# An antibody Fv against a halobacterial GIY-YIG nuclease

The target was a GIY-YIG nuclease family protein from Halobacteria, possibly just one domain of it. All structures and binding effects here were computational predictions, with no experimental measurement behind them.

Target sequence: MSLEWSEPYRLAERLDADPPDTGVYRIWYEEQDSTLAYIGESSNIPSRLYNHEQTFGEQGLFAYAERGDLDASHKRQEIETDLIGAYYIETKQAPLAQFGHTDRVPP

Starting Fv: VH: EVQLQQSGPELVKPGASVKISCKASGYTSNNYAINWVKQSPEKSLEWIGEMNLYFKITTYNQNFKAKATLTVDQSSSTAYMQLKSLTSEDSAVYYCARVEDDFKSDTPPVMDVWGTGTTVTVSS VL: DIQMTQSPASLSASVGATVTITCRTSENVRGYLAWYQQRQGKSPQLLVYAASNLADGVPSRFSGSGSGTQYSLKINSLQSEDVARYYCQHSLSRPKTFGGGTQLEIK

Modelled complex:
Amino acid sequence: MSLEWSEPYRLAERLDADPPDTGVYRIWYEEQDSTLAYIGESSNIPSRLYNHEQTFGEQGLFAYAERGDLDASHKRQEIETDLIGAYYIETKQAPLAQFGHTDRVPP
Amino acid sequence: EVQLQQSGPELVKPGASVKISCKASGYTSNNYAINWVKQSPEKSLEWIGEMNLYFKITTYNQNFKAKATLTVDQSSSTAYMQLKSLTSEDSAVYYCARVEDDFKSDTPPVMDVWGTGTTVTVSS
Amino acid sequence: DIQMTQSPASLSASVGATVTITCRTSENVRGYLAWYQQRQGKSPQLLVYAASNLADGVPSRFSGSGSGTQYSLKINSLQSEDVARYYCQHSLSRPKTFGGGTQLEIK
């Protein structure tokens, strides 16, 4: 899988990042921390990240990979699932908030 | 049916503090923030801030950082706002309101459920 | 902070009339705009989100429109129950800010 990830941005800086509408994204804390909080897909990433700032806070980090070629949600969901699977294989855990378990996310 | 029940009216003296509660009920999802809004006697609305109930992450309007403290009791689904060093300018109706992050929604979030309101009257 | 200028400040109209309330923003809010209705002695209630989407349970005689820095709430076939104060609010960035409100009365 060849995804072109953006540089990291803080959720508070999401407007400066000017993310694309369609693609996949990931959220974590601490720029050098390999522990992910969430992996998502959206056809409106700006709106989705606005919601996530409330959940993960201004200091949460995100990066995105544009997939404007994937208009169908199930195709984006396949990439999302593959990313979650690859993360699980490497780390032996899902992203901390991936399945609604927000009590696992560090403060 | 989701409801946000706020504590009753407060009549307080200048310089005192007050703590307003906002209890959520009828809820099946836990991923939301409680927002707080001040409505002046002139009916203007000001956003005070928001707190996510699980991460307990708070964002304040700069104008209220010295005035308000947001907290939550997650086990009772109750959000609190403490207002300190009260003056007559703090006399207002204070609302809590819910904004939900359902993780899968592309829709911009909004205050879709509002609390019952708490009138704070500051007098000598 | 994004300034929200709402007009008119008050209006009176007959039952059955069509009225329009406008909201001008100091910056492009990219459709992150909501409308609220507050009846006398009650809490605000969401009418419109994302500029043009009706909230659940809102009568179809209400509609929202606009983009960029100019947004409108339209009420067709005005009913006596529509007597209320109406506010626009943006959620593009923090702090969220409200318009000054519009008081609607029945003649």
């Amino acid at each position: 899988m060849s995804l072109e990830w953006s540089e990291p941005y803080r959720l508070a800086e999401r407007l400066d990042a000017d993310p694309p509408d369609t693609g996949v994204y990931r959220i974590w804390y601490e720029e050098q921390d390999s522990t992910l909080a969430y992996i998502g897909e959206s056809s409106n990433i700006p709106s989705r990240l606005y919601n996530h700032e409330q959940t993960f806070g201004e200091q949460g980090l995100f990066a995105y990979a544009e997939r404007g070629d994937l208009d169908a949600s199930h195709k984006r969901q396949e990439i999302e699932t593959d990313l979650i699977g690859a993360y699980y294989i490497e780390t032996k855990q899902a992203p901390l908030a991936q399945f609604g378990h927000t009590d696992r996310v560090p403060p | 049916e989701v409801q946000l029940q706020q504590s009753g009216p407060e009549l307080v003296k200048p310089g005192a503090s007050v703590k307003i509660s906002c209890k959520a009920s009828g809820y099946t999802s836990n991923n939301y923030a409680i927002n707080w809004v001040k409505q002046s006697p002139e009916k203007s609305l000001e956003w005070i801030g928001e707190m996510n109930l699980y991460f307990k992450i708070t964002t304040y309007n700069q104008n209220f950082k010295a005035k308000a403290t947001l907290t939550v009791d997650q086990s009772s689904s109750t959000a609190y706002m403490q207002l300190k060093s009260l003056t007559s300018e703090d006399s207002a109706v204070y609302y809590c309101a819910r904004v939900e992050d359902d993780f899968k929604s592309d829709t911009p979030p909004v205050m879709d459920v509002w609390g019952t309101g708490t009138t704070v009257t500051v007098s000598s | 902070d994004i300034q929200m200028t709402q007009s008119p400040a008050s209006l009176s109209a007959s039952v059955g009339a069509t009225v329009t309330i406008t909201c001008r923003t100091s910056e492009n809010v990219r459709g992150y705009l909501a409308w609220y209705q507050q009846r006398q002695g009650k809490s605000p209630q969401l009418l419109v989100y994302a500029a043009s989407n009706l909230a659940d349970g809102v009568p179809s005689r209400f509609s929202g429109s606009g983009s960029g820095t100019q947004y409108s709430l339209k009420i067709n076939s005005l009913q006596s129950e529509d007597v209320a104060r109406y506010y626009c609010q943006h959620s593009l960035s923090r702090p969220k800010t409200f318009g000054g409100g519009t008081q609607l009365e029945i003649k």

Numbering is sequential along each chain. The starting design laid CDR-H3 along the target's helical stretch from S47 to F56. Heavy-chain F103 sat among target Y38, H52, T55 and F56, while heavy-chain K104 and D106 formed salt bridges with target E80 and R48. CDR-H2 reached toward the target's T102 loop, and the light chain met target R14, L15, S47, Y50 and E53.

## CDR-H3 and the neighboring light chain

The first mutant combined heavy-chain N to H at position 31, N to S at 35 and T to I at 107 with light-chain S to A at 91. It likely ranked below the starting design as a binder. Heavy-chain T107 and light-chain S91 had made backbone hydrogen bonds to target N51 and Y50, while the asparagines had little or no contact. The mutant could not be placed reliably, and no single mutation could be blamed.

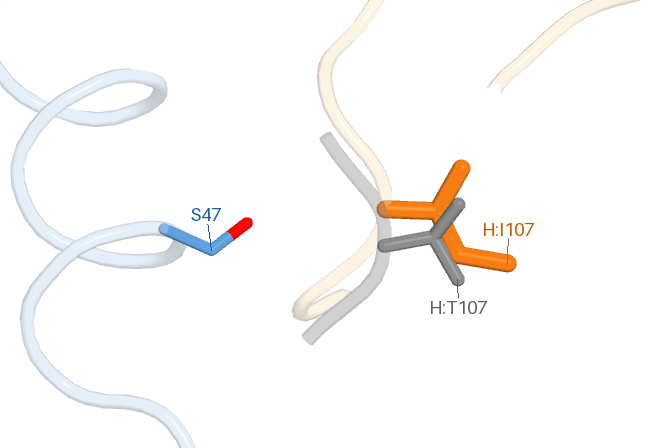
Heavy-chain T to I at position 107 near target S47, with the old side chain gray, the new one orange and target residues blue. Each close-up shows one of several predicted models, with close polar atoms joined by dashes; only those that persist from model to model count as bonds in the text.

Heavy-chain D was changed to Q at position 106, and predicted binding declined. The aspartate had hydrogen-bonded to target S42 and S43, packed against N44 and paired with R48. With glutamine, the pose became uncertain. A longer, neutral side chain probably could not replace a compact carboxylate in this polar site.

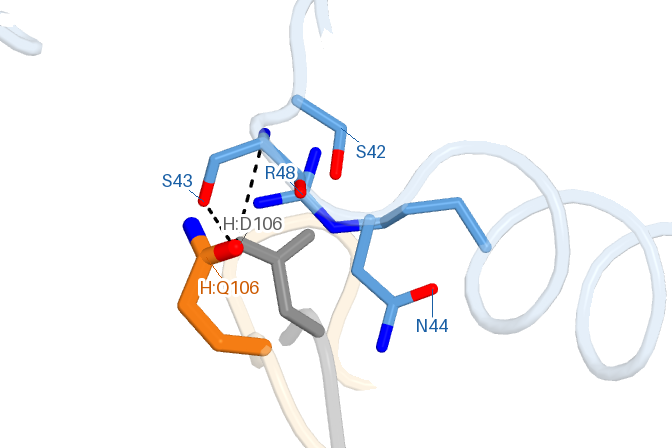
Heavy-chain D to Q at position 106, with target S42, S43, N44 and R48.

For light-chain Y to L at position 32, the model expected binding to fall. Leucine lay against target P46 and S47 but lacked the tyrosine's hydrogen bond to the S47 backbone, and heavy-chain contacts around target Q54 rearranged. The hydroxyl may have helped seat the Fv.

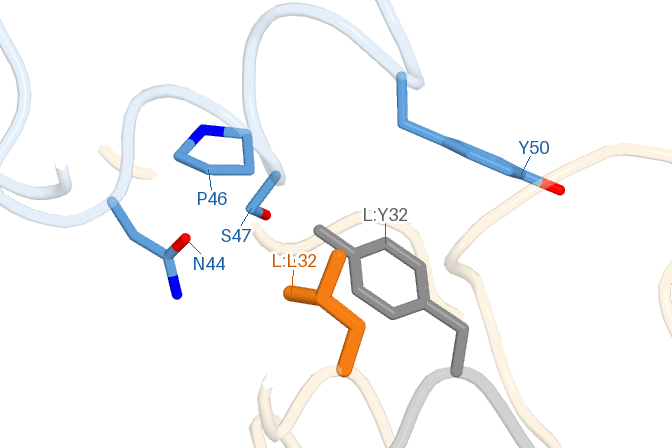
Light-chain Y to L at position 32, with target P46, S47 and Y50.

With heavy-chain K to M at position 104, predicted affinity came out behind the starting design. Methionine kept the backbone hydrogen bond to target R48 but gave up the salt bridge to E80. Losing the charge was a plausible cause, although some CDR-H2 packing disappeared too.

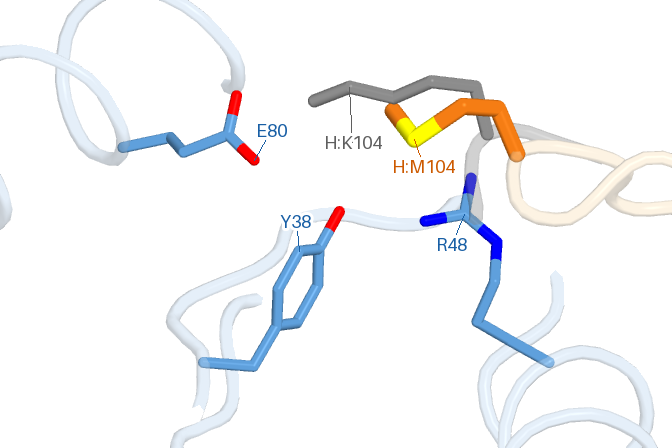
Heavy-chain K to M at position 104, with target Y38, R48 and E80.

## CDR-H2 and CDR-L3

No effect on affinity was expected from heavy-chain N to H at position 52. Asparagine had only grazed target Q54 and T55, whereas histidine rested against T55. That added packing apparently counted for little.

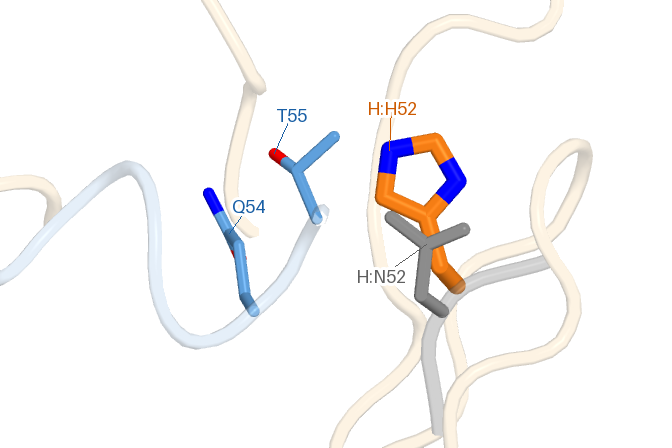
Heavy-chain N to H at position 52, with target Q54 and T55.

With light-chain R to K at position 94, the binder likely ranked alongside the starting design. Arginine had packed against target Y50 and formed a salt bridge with E53, but also sat near the positive R14. Lysine hardly reached the target. Relief from that repulsion, or new heavy-chain contacts with target Q54 and T55, may have offset the loss.

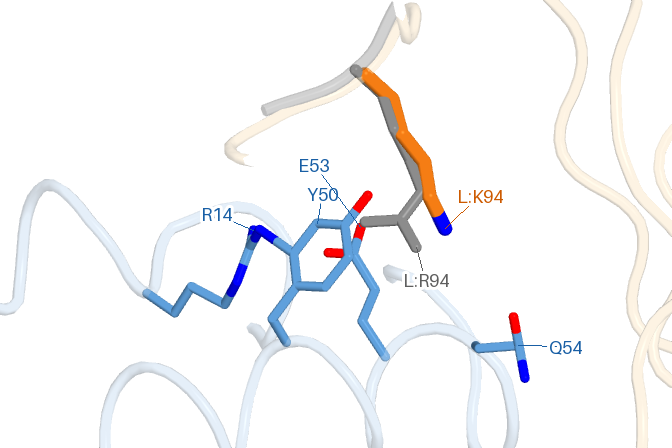
Light-chain R to K at position 94, with target R14, Y50 and E53.

Light-chain L was changed to M at position 92, with essentially no change in predicted binding. Packing against target L15 disappeared, suggesting that it was dispensable. The hydrogen bond to target R14 survived, being made by the binder's backbone.

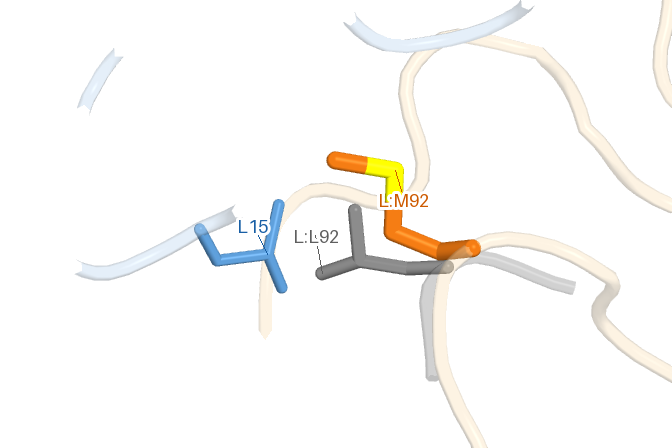
Light-chain L to M at position 92, with target L15.

For light-chain K to R at position 96, the model expected binding to hold. Lysine had made only glancing contact, while arginine packed against target Y50 and hydrogen-bonded to it. The extra contacts brought no evident benefit, perhaps because ordering a flexible side chain has its own cost.

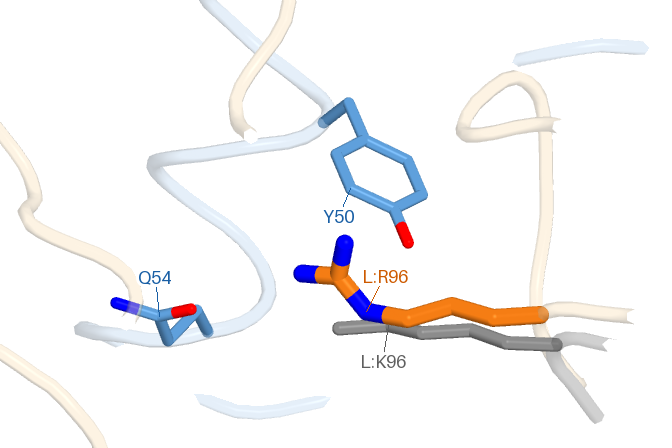
Light-chain K to R at position 96, with target Y50 and Q54.

The next mutant carried heavy-chain Y to P at position 54, F to L at 55 and I to L at 57, plus light-chain S to D at 93. Its predicted affinity came out behind the starting design. The proline still touched target T102, but heavy-chain L55 lost the packing against target T55, and heavy-chain L57 traded target G57 for P107. The new aspartate sat near the like-charged target E53. Either reduced packing or repulsion could have contributed.

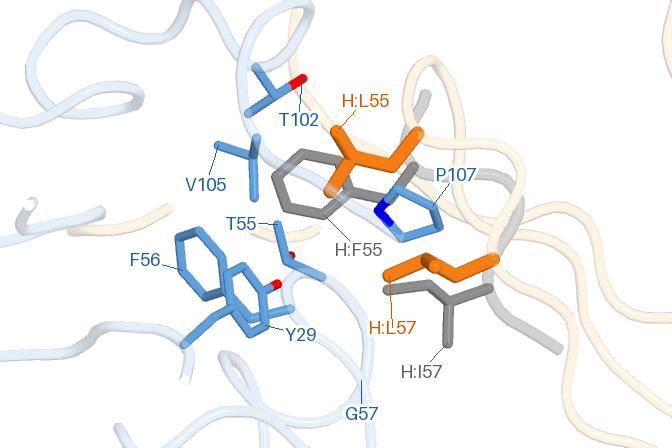
Heavy-chain F to L at position 55 and I to L at 57, with target T55, F56, T102 and V105.

## The heavy chain around target Q54 and T55

The predicted effect of heavy-chain V to T at position 99 was neutral. Valine had packed against target Q54 and bonded to it through the backbone. The similarly sized threonine offered a side-chain hydrogen bond instead, apparently an even trade.

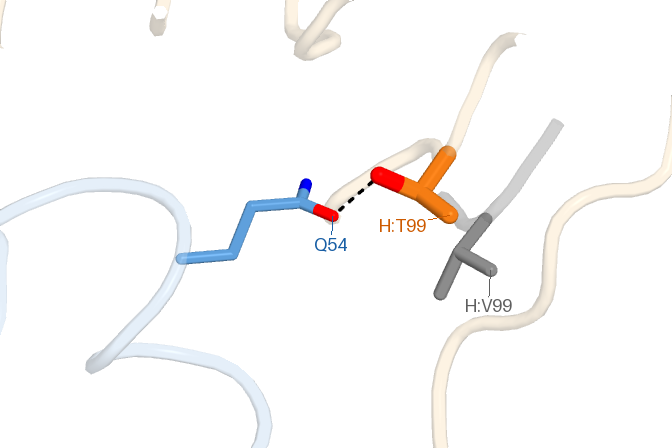
Heavy-chain V to T at position 99, with target Q54.

With heavy-chain Y to D at position 54, the binder likely ranked level with the starting design. The ring's packing against target T102 vanished, and aspartate merely brushed target R104. This position did not seem to need an aromatic ring.

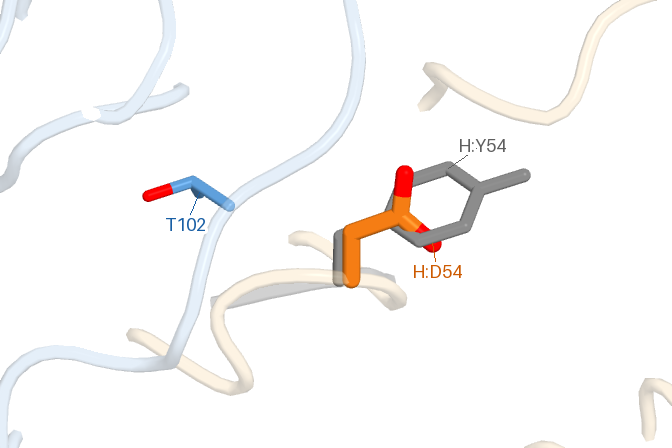
Heavy-chain Y to D at position 54, with target T102.

Heavy-chain F was changed to L at position 103, and predicted binding improved. Leucine packed against the same target residues: Y38, H52, T55 and F56. Nearby, heavy-chain N52 settled against target T55, and the backbone hydrogen bond to target Q54 passed from heavy-chain V99 to E100. A smaller, branched hydrophobe may have fitted the pocket more comfortably. This became the best design so far, and L103 was carried forward.

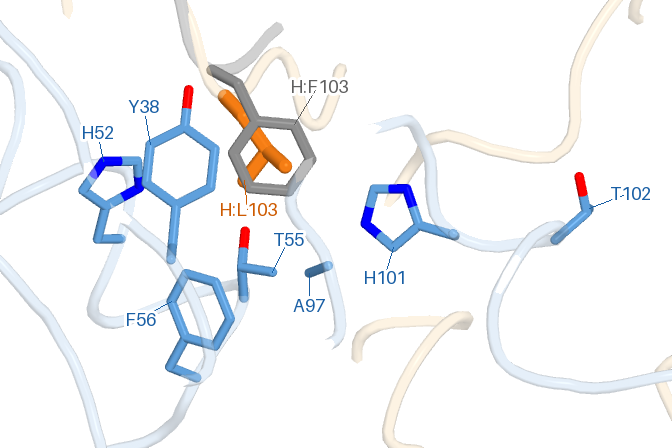
Heavy-chain F to L at position 103, with target Y38, H52, T55 and F56.

## CDR-H2 and CDR-H3 together

For heavy-chain Y to W at position 54, K to R at 104 and D to G at 106, combined with light-chain R to N at 94, the model expected binding to fall sharply. No dependable pose emerged. The mutations removed the side chains that had paired with target R48 and E53, and put a larger ring where tyrosine had met target H101. Losing heavy-chain D106 was a reasonable suspect given the earlier glutamine mutant, but was not isolated here.

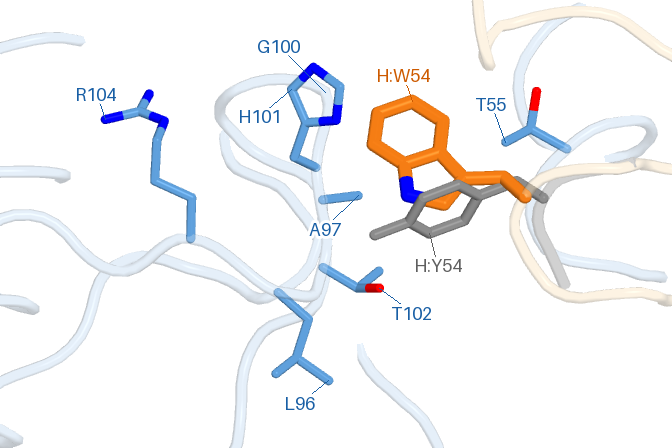
Heavy-chain Y to W at position 54, with target A97, G100, H101 and T102.

Another mutant had heavy-chain N to Q at position 31, Y to W at 54, F to Y at 55 and S to G at 105. Its predicted affinity came out far behind the best design so far, again without a trustworthy pose. Heavy-chain F55 had packed against target T55 and F56, and the heavy-chain S105 backbone had bonded to target R48 and N51. Bulkier rings might have crowded CDR-H2, or glycine might have loosened CDR-H3.

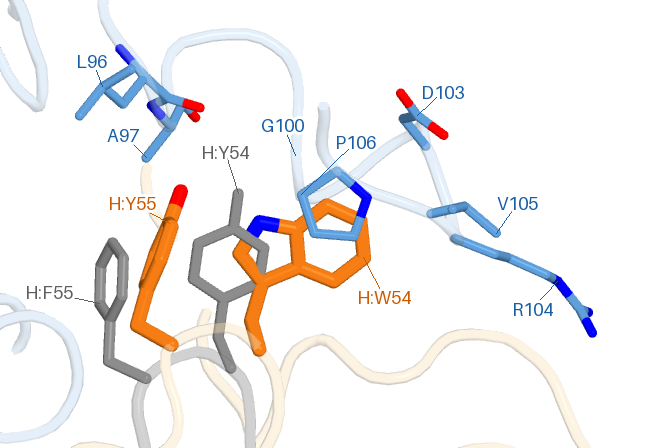
Heavy-chain F to Y at position 55 and Y to W at 54, with target L96, A97, G100 and P106.

The predicted effect on affinity of heavy-chain Y to V at position 54, V to Q at 99, D to M at 101 and P to N at 109 was beneficial. Valine gave up the tyrosine's packing against target H101, rested against T55 and made a backbone-to-backbone hydrogen bond with T102. Glutamine hydrogen-bonded to target Q54, where valine had only packed. Methionine exchanged the aspartate's hydrogen bond to target T55 for packing across Q54 and T55. Asparagine lost the proline's contact with target Y50 but added a backbone hydrogen bond to N51.

Heavy-chain N30, N31 and L53 also engaged target H101, suggesting a closer fit against that loop. The credit could not be divided, and all four mutations were carried forward in the best design so far.

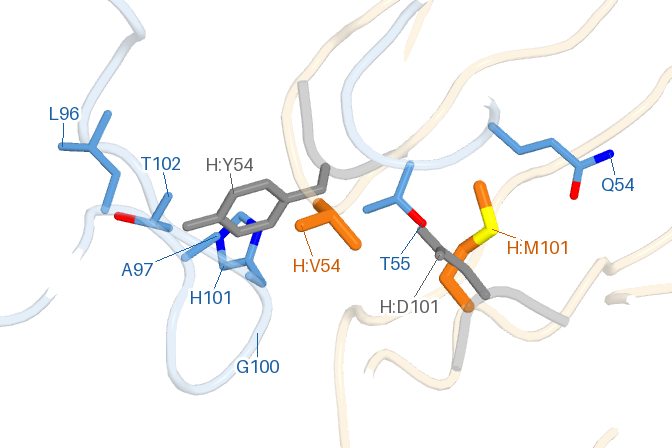
Heavy-chain Y to V at position 54 and D to M at 101, with target Q54, T55, H101 and T102.

With heavy-chain L to Y at position 53 and L to F at 103, plus light-chain Y to W at 32 and L to Y at 92, the binder likely ranked below the best design so far. Both light-chain rings gained contacts, at target P46, S47 and L15. However, heavy-chain positions 53, 54 and 103 lost backbone hydrogen bonds to target H101, T102 and Y38, respectively. The result agreed with the earlier preference for leucine at heavy-chain 103, without isolating it.

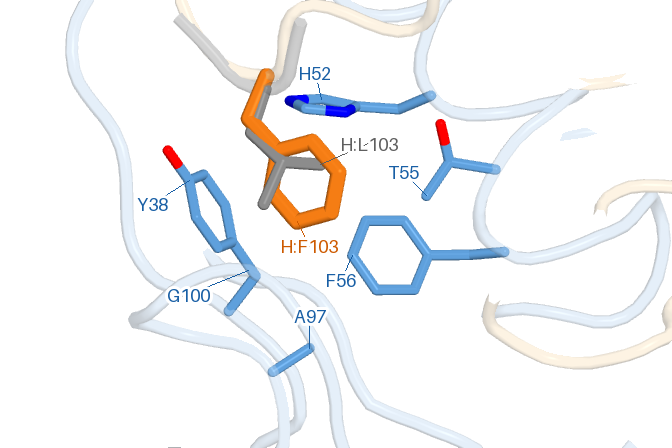
Heavy-chain L to F at position 103, with target Y38, H52, T55 and F56.

Heavy-chain S was changed to D at position 105, and predicted binding declined steeply. The backbone kept its hydrogen bond to target R48 but lost the one to N51. Farther away, heavy-chain L53 and V54 lost their bonds to target H101 and T102. Despite the positive R48 nearby, aspartate seemed to disturb the loop's seating, with effects reaching CDR-H2.

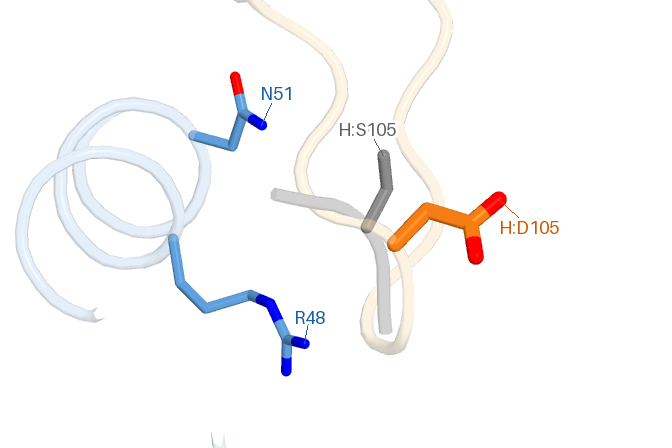
Heavy-chain S to D at position 105, with target R48 and N51.

For heavy-chain V to F at position 54, S to R at 105 and N to L at 109, together with light-chain L to F at 92, the model expected binding to fall. The phenylalanines added packing, at target A97, G100 and H101 for the heavy chain and L15 for the light chain. Yet heavy-chain positions 54, 105 and 109 lost backbone hydrogen bonds to target T102, R48 and N51, respectively. Those losses may have outweighed the extra surface.

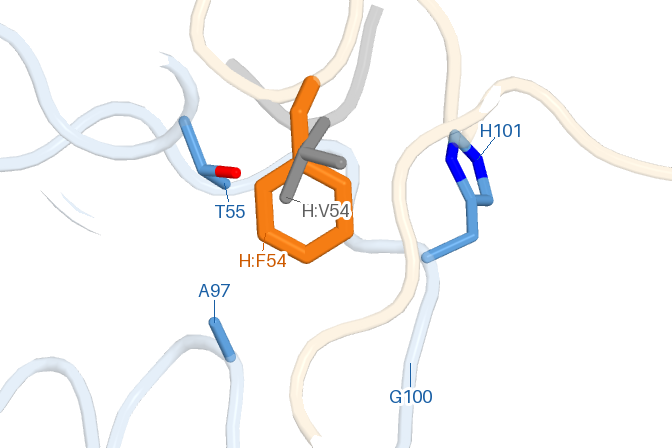
Heavy-chain V to F at position 54, with target T55, A97, G100 and H101.

## The design as a whole

The best design overall carried five heavy-chain mutations: Y to V at position 54, V to Q at 99, D to M at 101, F to L at 103 and P to N at 109. It was predicted to bind far better than the start, with moderate confidence in the modelled interface.

Final Fv: VH: EVQLQQSGPELVKPGASVKISCKASGYTSNNYAINWVKQSPEKSLEWIGEMNLVFKITTYNQNFKAKATLTVDQSSSTAYMQLKSLTSEDSAVYYCARQEMDLKSDTPNVMDVWGTGTTVTVSS VL: DIQMTQSPASLSASVGATVTITCRTSENVRGYLAWYQQRQGKSPQLLVYAASNLADGVPSRFSGSGSGTQYSLKINSLQSEDVARYYCQHSLSRPKTFGGGTQLEIK

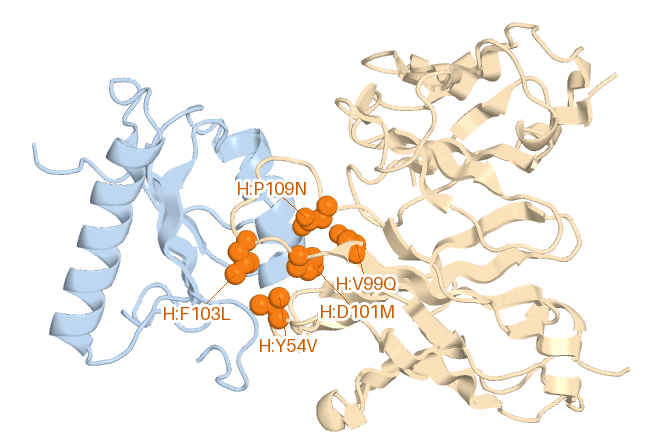
The whole final complex, with the target pale blue, the binder pale orange and side chains that differ from the start as orange spheres.

## What the target wants from a binder

The predictions favored a CDR-H3 fastened to target R48 and N51 by backbone hydrogen bonds. Single mutations supported leucine at heavy-chain 103 for the Y38, H52, T55 and F56 pocket, serine at 105, and aspartate at 106 facing target S42 and R48. They also favored keeping heavy-chain K104 and light-chain Y32, although the former's salt bridge and the latter's hydrogen bond were absent from the final model.

As a group, heavy-chain V54, polar Q99 and N109, and hydrophobic M101 suited target N51, Q54, T55 and the H101 loop. Alongside them, heavy-chain F55 filled a broad patch including target Y29, F56, L96 and P106.

The predictions argued against removing the charge at heavy-chain 104 or 106, or adding an acid at 105. Mutants introducing tryptophan or phenylalanine at heavy-chain 54 also fared poorly, though always with other mutations. Conservative CDR-L3 changes made little difference, and added bulk tended not to pay when backbone hydrogen bonds were lost with it.